The target is a cytochrome c domain-containing protein from Pseudomonadota. Its binding site combines an exposed strand near the C-terminus with neighbouring loops and helices, and the binder is a 74-residue miniprotein.

Target sequence: MTGGATTRRLRLLAGLLSLGVLAPGGWTAPAWGAEGDARAGRRLAGGQCAGCHGNDGLAVVPGAPNLAGQVADYLGTQLAAFRSGSRQQEQMNLAARELTDAQIADLAAWYASIRVEVEIPGR

Starting binder: SDDDEYITVRIRVRNPEGKSSSMSIKVKANITSDELIKLLAEQFKGGPDPKDFPEAYEKFKRKLLANNDKLRLQ

Backbone model:
């Protein structure tokens, strides 16, 4: 009667897989208008946005906001929010649906480039 | 007091290509600069309520003040 007793302890190889990948953990907000081409934004706005918001960012239909002189980062984040649906407004969700990130940056740069001057009598 | 007196404030918009247009709003004659900036931020851009978007509101305010010396008096 052959009795083979083979006892092997499985040694746990504690492989510390320390690849030392220094990944930047910082998140930076998109700087929408900073990388945008305002002239490209003007052309795009004229074809797709100005019917409601005006060529110069003074709205021409009721309920549409004026965009002239708005902060570029705000414009970009709101356009991206309309595109994704996280901000809901039916007309703007449709208008933003096909915009690329480059087009959003271009539009943000354009409307932000418009200067707003306030004239107050007696001041 | 002149609390019921109104004035017309002109808002001129000027794009980098030199074209301009304007609109007018009626406001109380004693409107402060802070009240006018808030009105412009809320009514003009249809966007950042200072309670919901305080950073965007403050950036808009700084941008407006940089271009309009008259608003810095108050």

All structures and binding outcomes here are computational estimates, and none has been measured. Initially, the binder's first strand pairs with target R115, E117 and E119, while its helices and loops reach the target surface around A68 and Y74. Each round mutates the reference, meaning the best binder so far. Mutations come in pairs, so their separate effects can only be inferred.

Round 1 makes S33N/F44S in the binder's first helix. S33 grazes target R123, while F44 rests against target L58, N66, A68 and V116. The predicted result is an improvement, and this becomes the reference. N33 hydrogen-bonds to target R123, probably helped by its longer reach. S44 has no steady partner, so the contacts do not explain why losing the ring is tolerated.

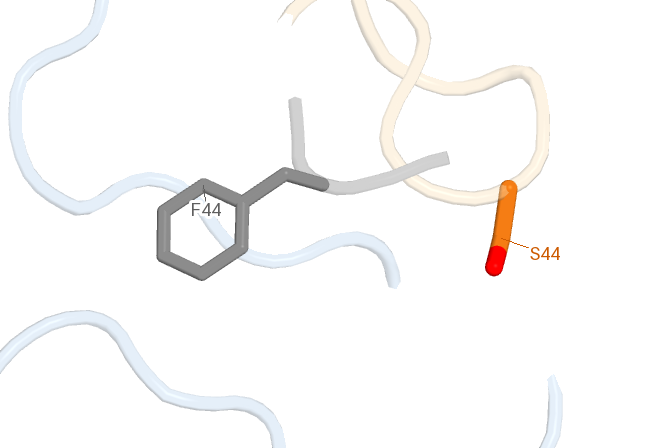
F44S with the old binder overlaid on the new pose and no target residue near enough to draw; close-ups show old side chains gray, new ones orange and target residues blue. Dashes in these pictures mark polar contacts in a single prediction; the description keeps to bonds found in a majority of the models.

Round 2 tries N33A/K70R. Binder N33 hydrogen-bonds to target R123, and loop residue K70 to the backbone of target V118. Compared with the reference, the pair gives looser predicted binding. Alanine cannot keep the side-chain bond, and R70 shifts from target V118 to R123. Either loss could be responsible.

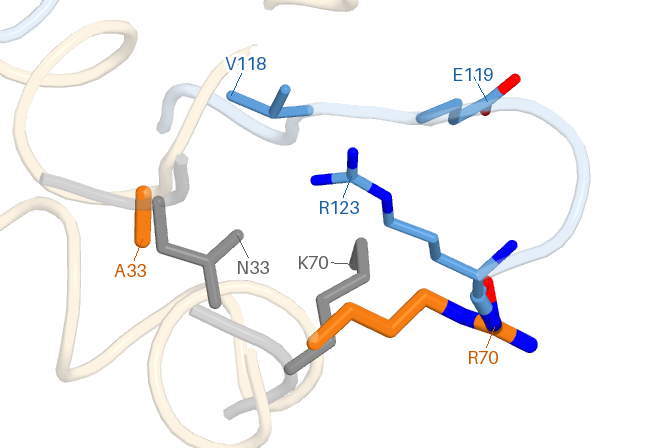
N33A/K70R with target V118, E119 and R123.

Round 3 brings M23I/K45R. M23, on the second strand, touches target L58, and K45, on the first helix, only brushes target R87. Introducing them leaves predicted affinity about the same, and the reference stays. I23 keeps its predecessor's contact, while R45 lies against target Y74 and bonds to R87 through its own backbone. Binder G47 loses a bond to Y74, perhaps offsetting these gains.

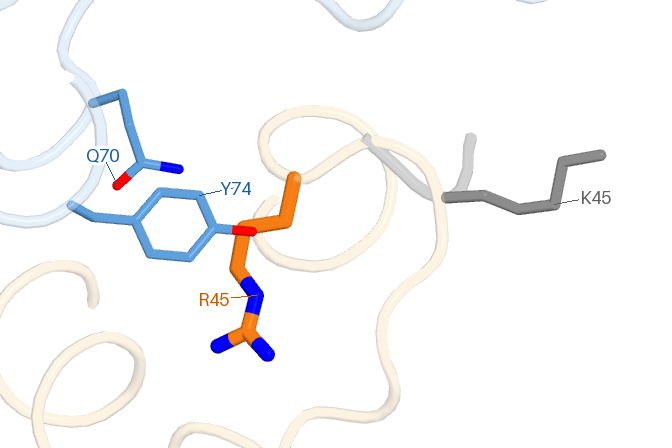
K45R with target Q70 and Y74, the old binder overlaid on the new pose.

Round 4 tests T32Y/N33E. Loop residue T32 lightly touches target R123, the hydrogen-bond partner of N33. The prediction is a setback. E33 forms a salt bridge with R123, but Y32 finds no stable contact and binder I31 loses its backbone bond to that arginine. Complementary charge apparently does not compensate for disturbing this corner.

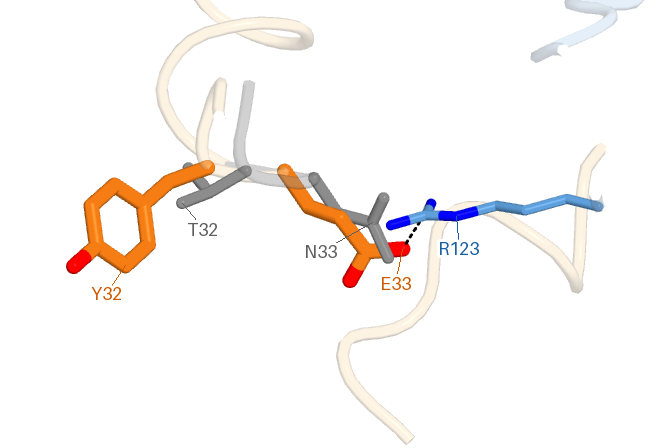
T32Y/N33E with target R123.

Round 5 makes R10F/L71Y. On the first strand, R10 pairs backbones with target E119 and lies against it; loop residue L71 grazes target I120. Modelled binding is looser than the reference's. F10 keeps the pairing but leans on target P121, and Y71 makes only glancing contacts. An aromatic ring probably suits the acidic E119 less well than arginine does.

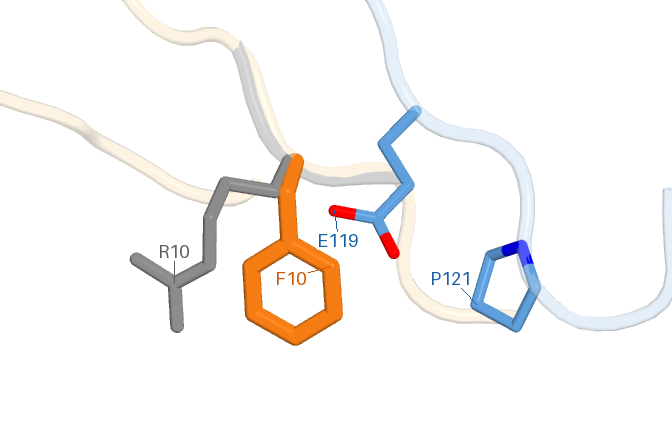
R10F with target E119 and P121.

Round 6 changes two loop residues with I31E/N68K. The backbone of I31 bonds to target R123, while N68 hydrogen-bonds to the backbone of target V116 and V118 and nestles against E117 and V118. Predicted affinity falls sharply. Neither replacement holds a steady contact, and binder L36 leaves target I120. Asparagine's amide can both donate and accept hydrogen bonds, a role lysine cannot copy, though E31 may share the blame.

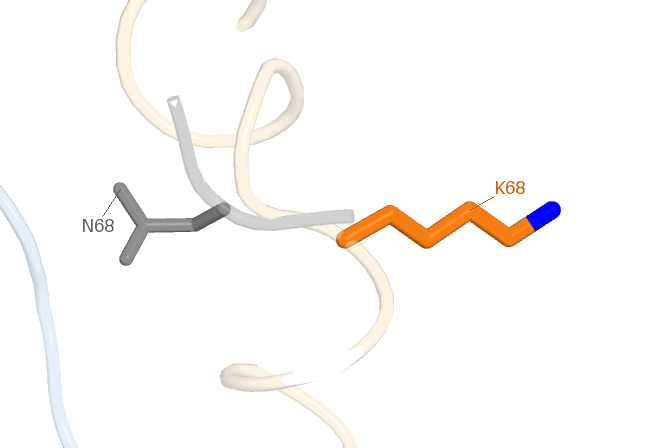
N68K with the old binder overlaid on the new pose and no target residue near enough to draw.

Round 7 introduces P48E/K70H, both in loops. P48 sits against target Q70 and Y74, and K70 bonds to the backbone of target V118. The computed outcome is an improvement, making this the reference. H70 preserves that bond, while E48 merely brushes target R87. Elsewhere, binder I11 meets target V118, and binder Q43 and S44 bond to the backbone of target N66. Removing the rigid proline may let the first helix settle there.

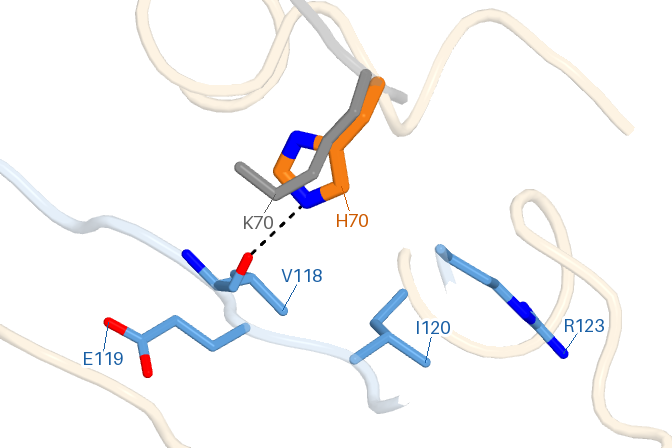
K70H with target V118, E119, I120 and R123.

Round 8 tries R12L/E48F. Strand residue R12 pairs backbones with target E117 and forms a salt bridge with E119; E48 just reaches target R87. The pair is predicted to bind more loosely than the reference. L12 keeps the pairing but has no charge for the bridge. F48 gains target Y74, yet binder Q43 and S44 lose their bonds to the target N66 backbone, suggesting that the new packing costs more than it returns.

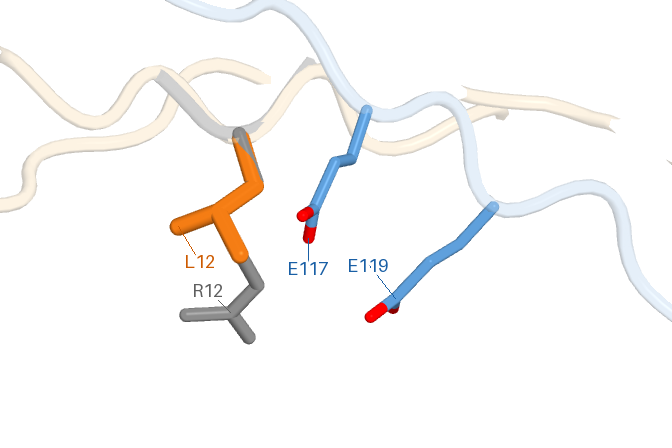
R12L with target E117 and E119.

Round 9 makes P16I/L36K. P16, in the loop after the first strand, touches target W110 and S113, and L36, in the first helix, touches target I120. Introducing them greatly lowers predicted affinity. I16 contacts target A38 and W110. K36 still meets I120, but binder I31 and N33 both release target R123. A charge placed against hydrophobic I120 is the likelier culprit.

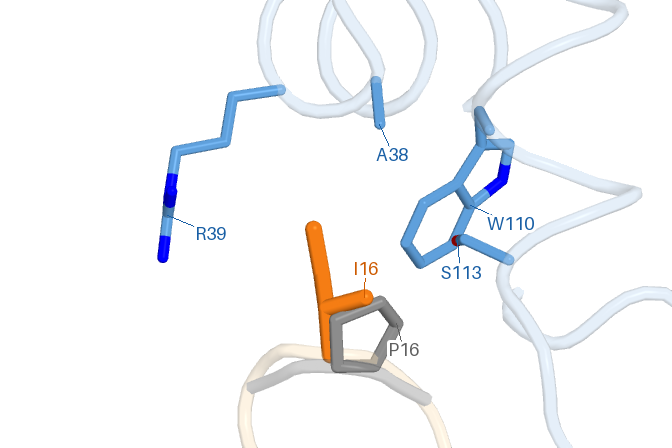
P16I with target A38, R39, W110 and S113.

Round 10 tests R10Y/K63I. R10 adjoins target E119, while K63, in the second helix, hydrogen-bonds to the backbone of target G69, Q70 and A112. The prediction is a large setback. Y10 keeps only the backbone pairing, and I63 scarcely reaches target G69 and V71. Lysine's long arm and amino group seem well suited to these carbonyls, to which isoleucine's side chain cannot donate.

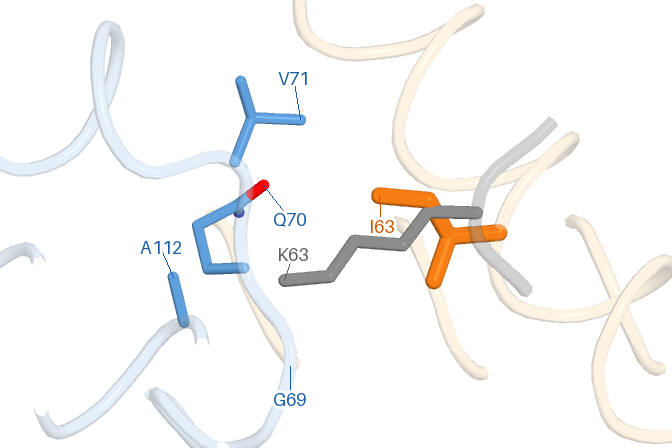
K63I with target G69, Q70, V71 and A112.

Round 11 brings S44F/K45E to the first helix. S44 hydrogen-bonds to target N66 and Q70, while K45 lies on target Y74 and bonds through its backbone to R87. Against the reference, computed binding is looser. F44 covers target N66, A68 and V116, and E45 bonds to Y74 and forms a salt bridge with R87. However, binder D49 loses its links to both Y74 and R87. Together with round 1, this suggests that serine fits position 44 better.

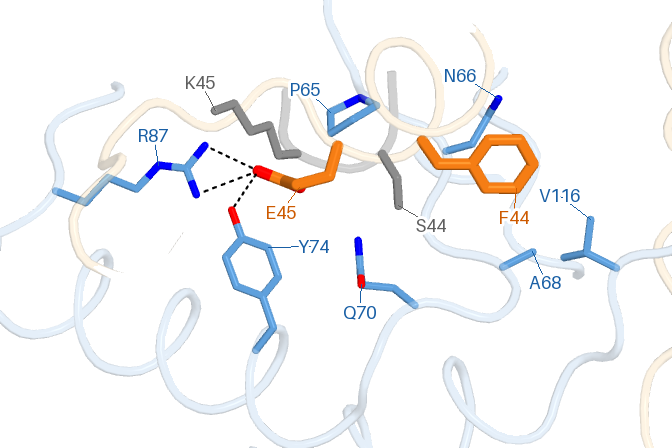
S44F/K45E with target P65, N66, A68, Q70, Y74, R87 and V116.

Round 12 tries F53Y/N68F in the loops. F53 rests on target Y74, and N68 bonds to the backbone of target V116 and V118. Predicted affinity decreases. Y53 keeps its partner, but F68 offers only packing against V118. As in round 6, the lost amide bonds are a plausible cause.

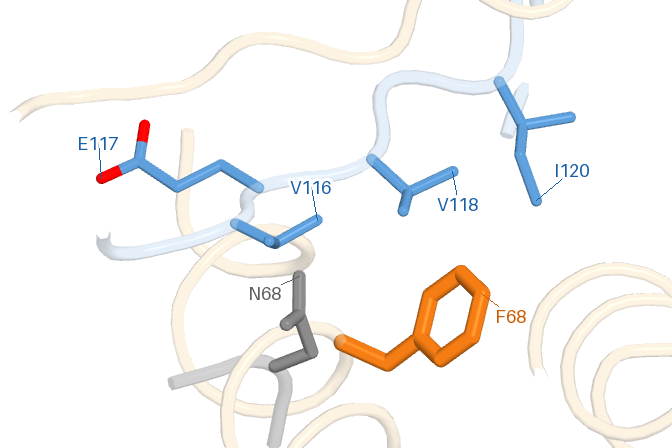
N68F with target V116, E117, V118 and I120.

Round 13 makes F60M/H70F. F60, in the second helix, touches target Q70, and H70 bonds to the backbone of target V118. The modelled outcome is a setback. M60 contacts target G69 and Q70, while F70 trades the hydrogen bond for packing on target I120 and R123. Like R70 earlier, it abandons V118, which may explain the decline.

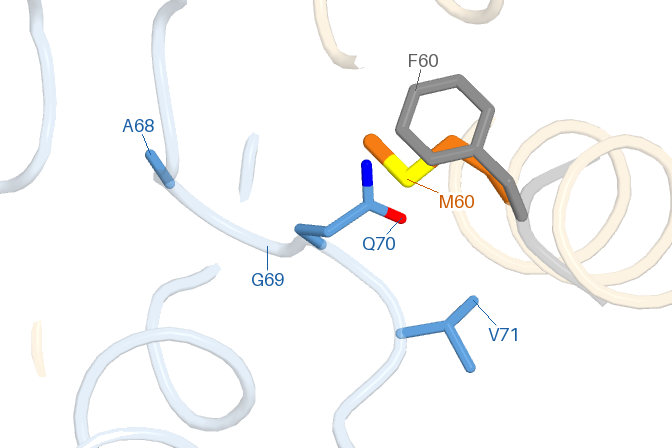
F60M with target A68, G69, Q70 and V71.

Round 14 tests S22A/E48Q. S22, on the second strand, grazes target L58, and E48 grazes target R87. Predicted binding is about equivalent, so the reference is retained. A22 remains peripheral. Q48 hydrogen-bonds to target Y74 and R87 as binder D49 gives up contacts with both, suggesting that position 48 need not be charged.

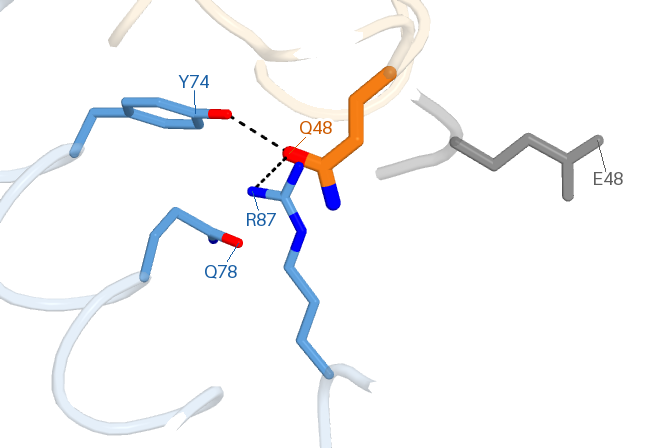
E48Q with target Y74, Q78 and R87, the old binder overlaid on the new pose.

Round 15 introduces T8Q/A29G. Strand residue T8 skims target E119 and P121, and loop residue A29 skims target R123. Predicted affinity is essentially unchanged, and the reference stands. Both replacements stay just as marginal, which probably explains the tolerance.

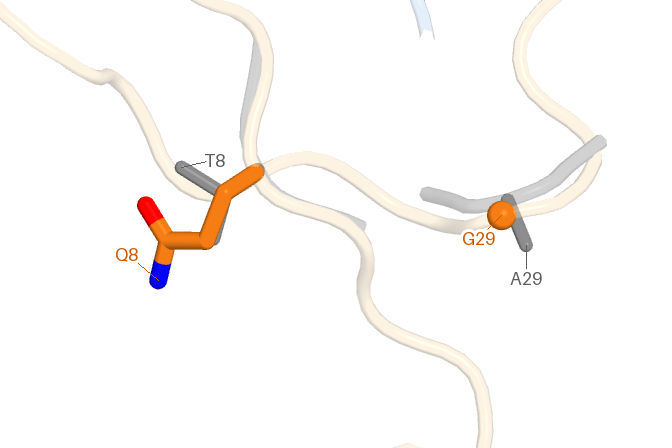
T8Q/A29G, with no target residue near enough to draw.

Round 16 makes P16I/K45M. P16 touches target W110 and S113, while K45 contacts target Y74 and R87. The prediction is an improvement, and this becomes the reference. I16 spreads across target A38, R39 and W110, and neighbouring binder E17 gains a salt bridge with R39. M45 keeps lysine's contacts, perhaps benefiting from having no positive charge beside R87. The result also points to L36K as the problem in round 9.

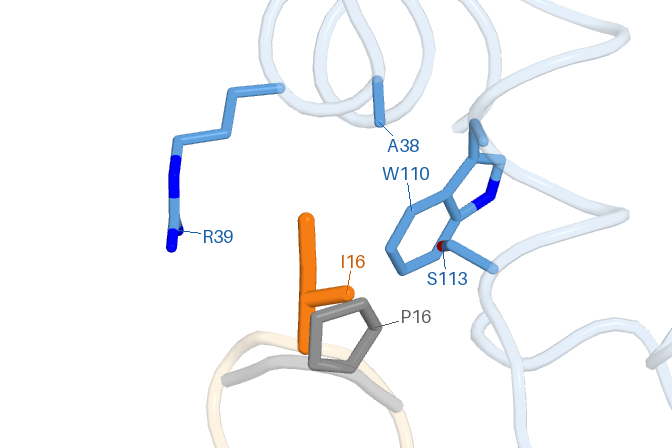
P16I with target A38, R39, W110 and S113.

The best design overall carries P16I/S33N/F44S/K45M/P48E/K70H. It is predicted to bind far better than the starting design, with a confidently modelled interface.

Final binder: SDDDEYITVRIRVRNIEGKSSSMSIKVKANITNDELIKLLAEQSMGGEDPKDFPEAYEKFKRKLLANNDHLRLQ

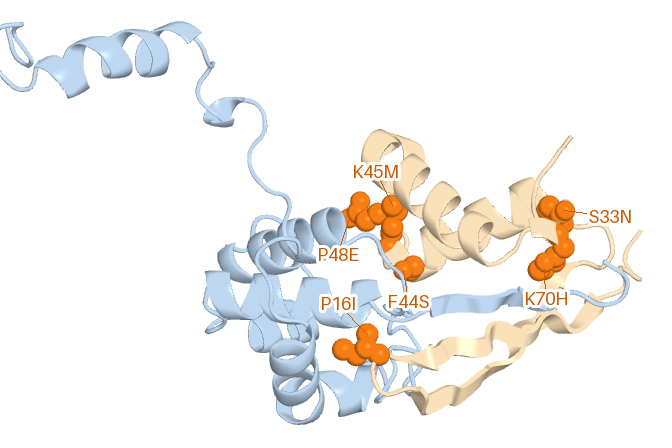
The final complex, with the target pale blue, the binder pale orange and side chains that differ from the start as orange spheres.

For this target, the predictions favor a binder that pairs a strand with target R115, E117 and E119 and secures other exposed backbone with polar side chains. Binder K63 serves target G69, Q70 and A112; binder N68 and H70 serve the target strand around V118; and small S44 serves target N66 and Q70. Arginines at binder positions 10 and 12 suit the acidic E119, and asparagine at 33 suits target R123.

Hydrophobic side chains are favored at binder 36 against target I120, at 16 against W110, and at 45 and 53 against Y74. Binder 48 accepts glutamate or glutamine, while 8, 22 and 29 tolerate the modest changes tried. The predictions argue against charge at binder 36, aromatic rings at 10 or 44, and replacing the hydrogen-bonding groups at 63, 68 or 70 with hydrophobic ones.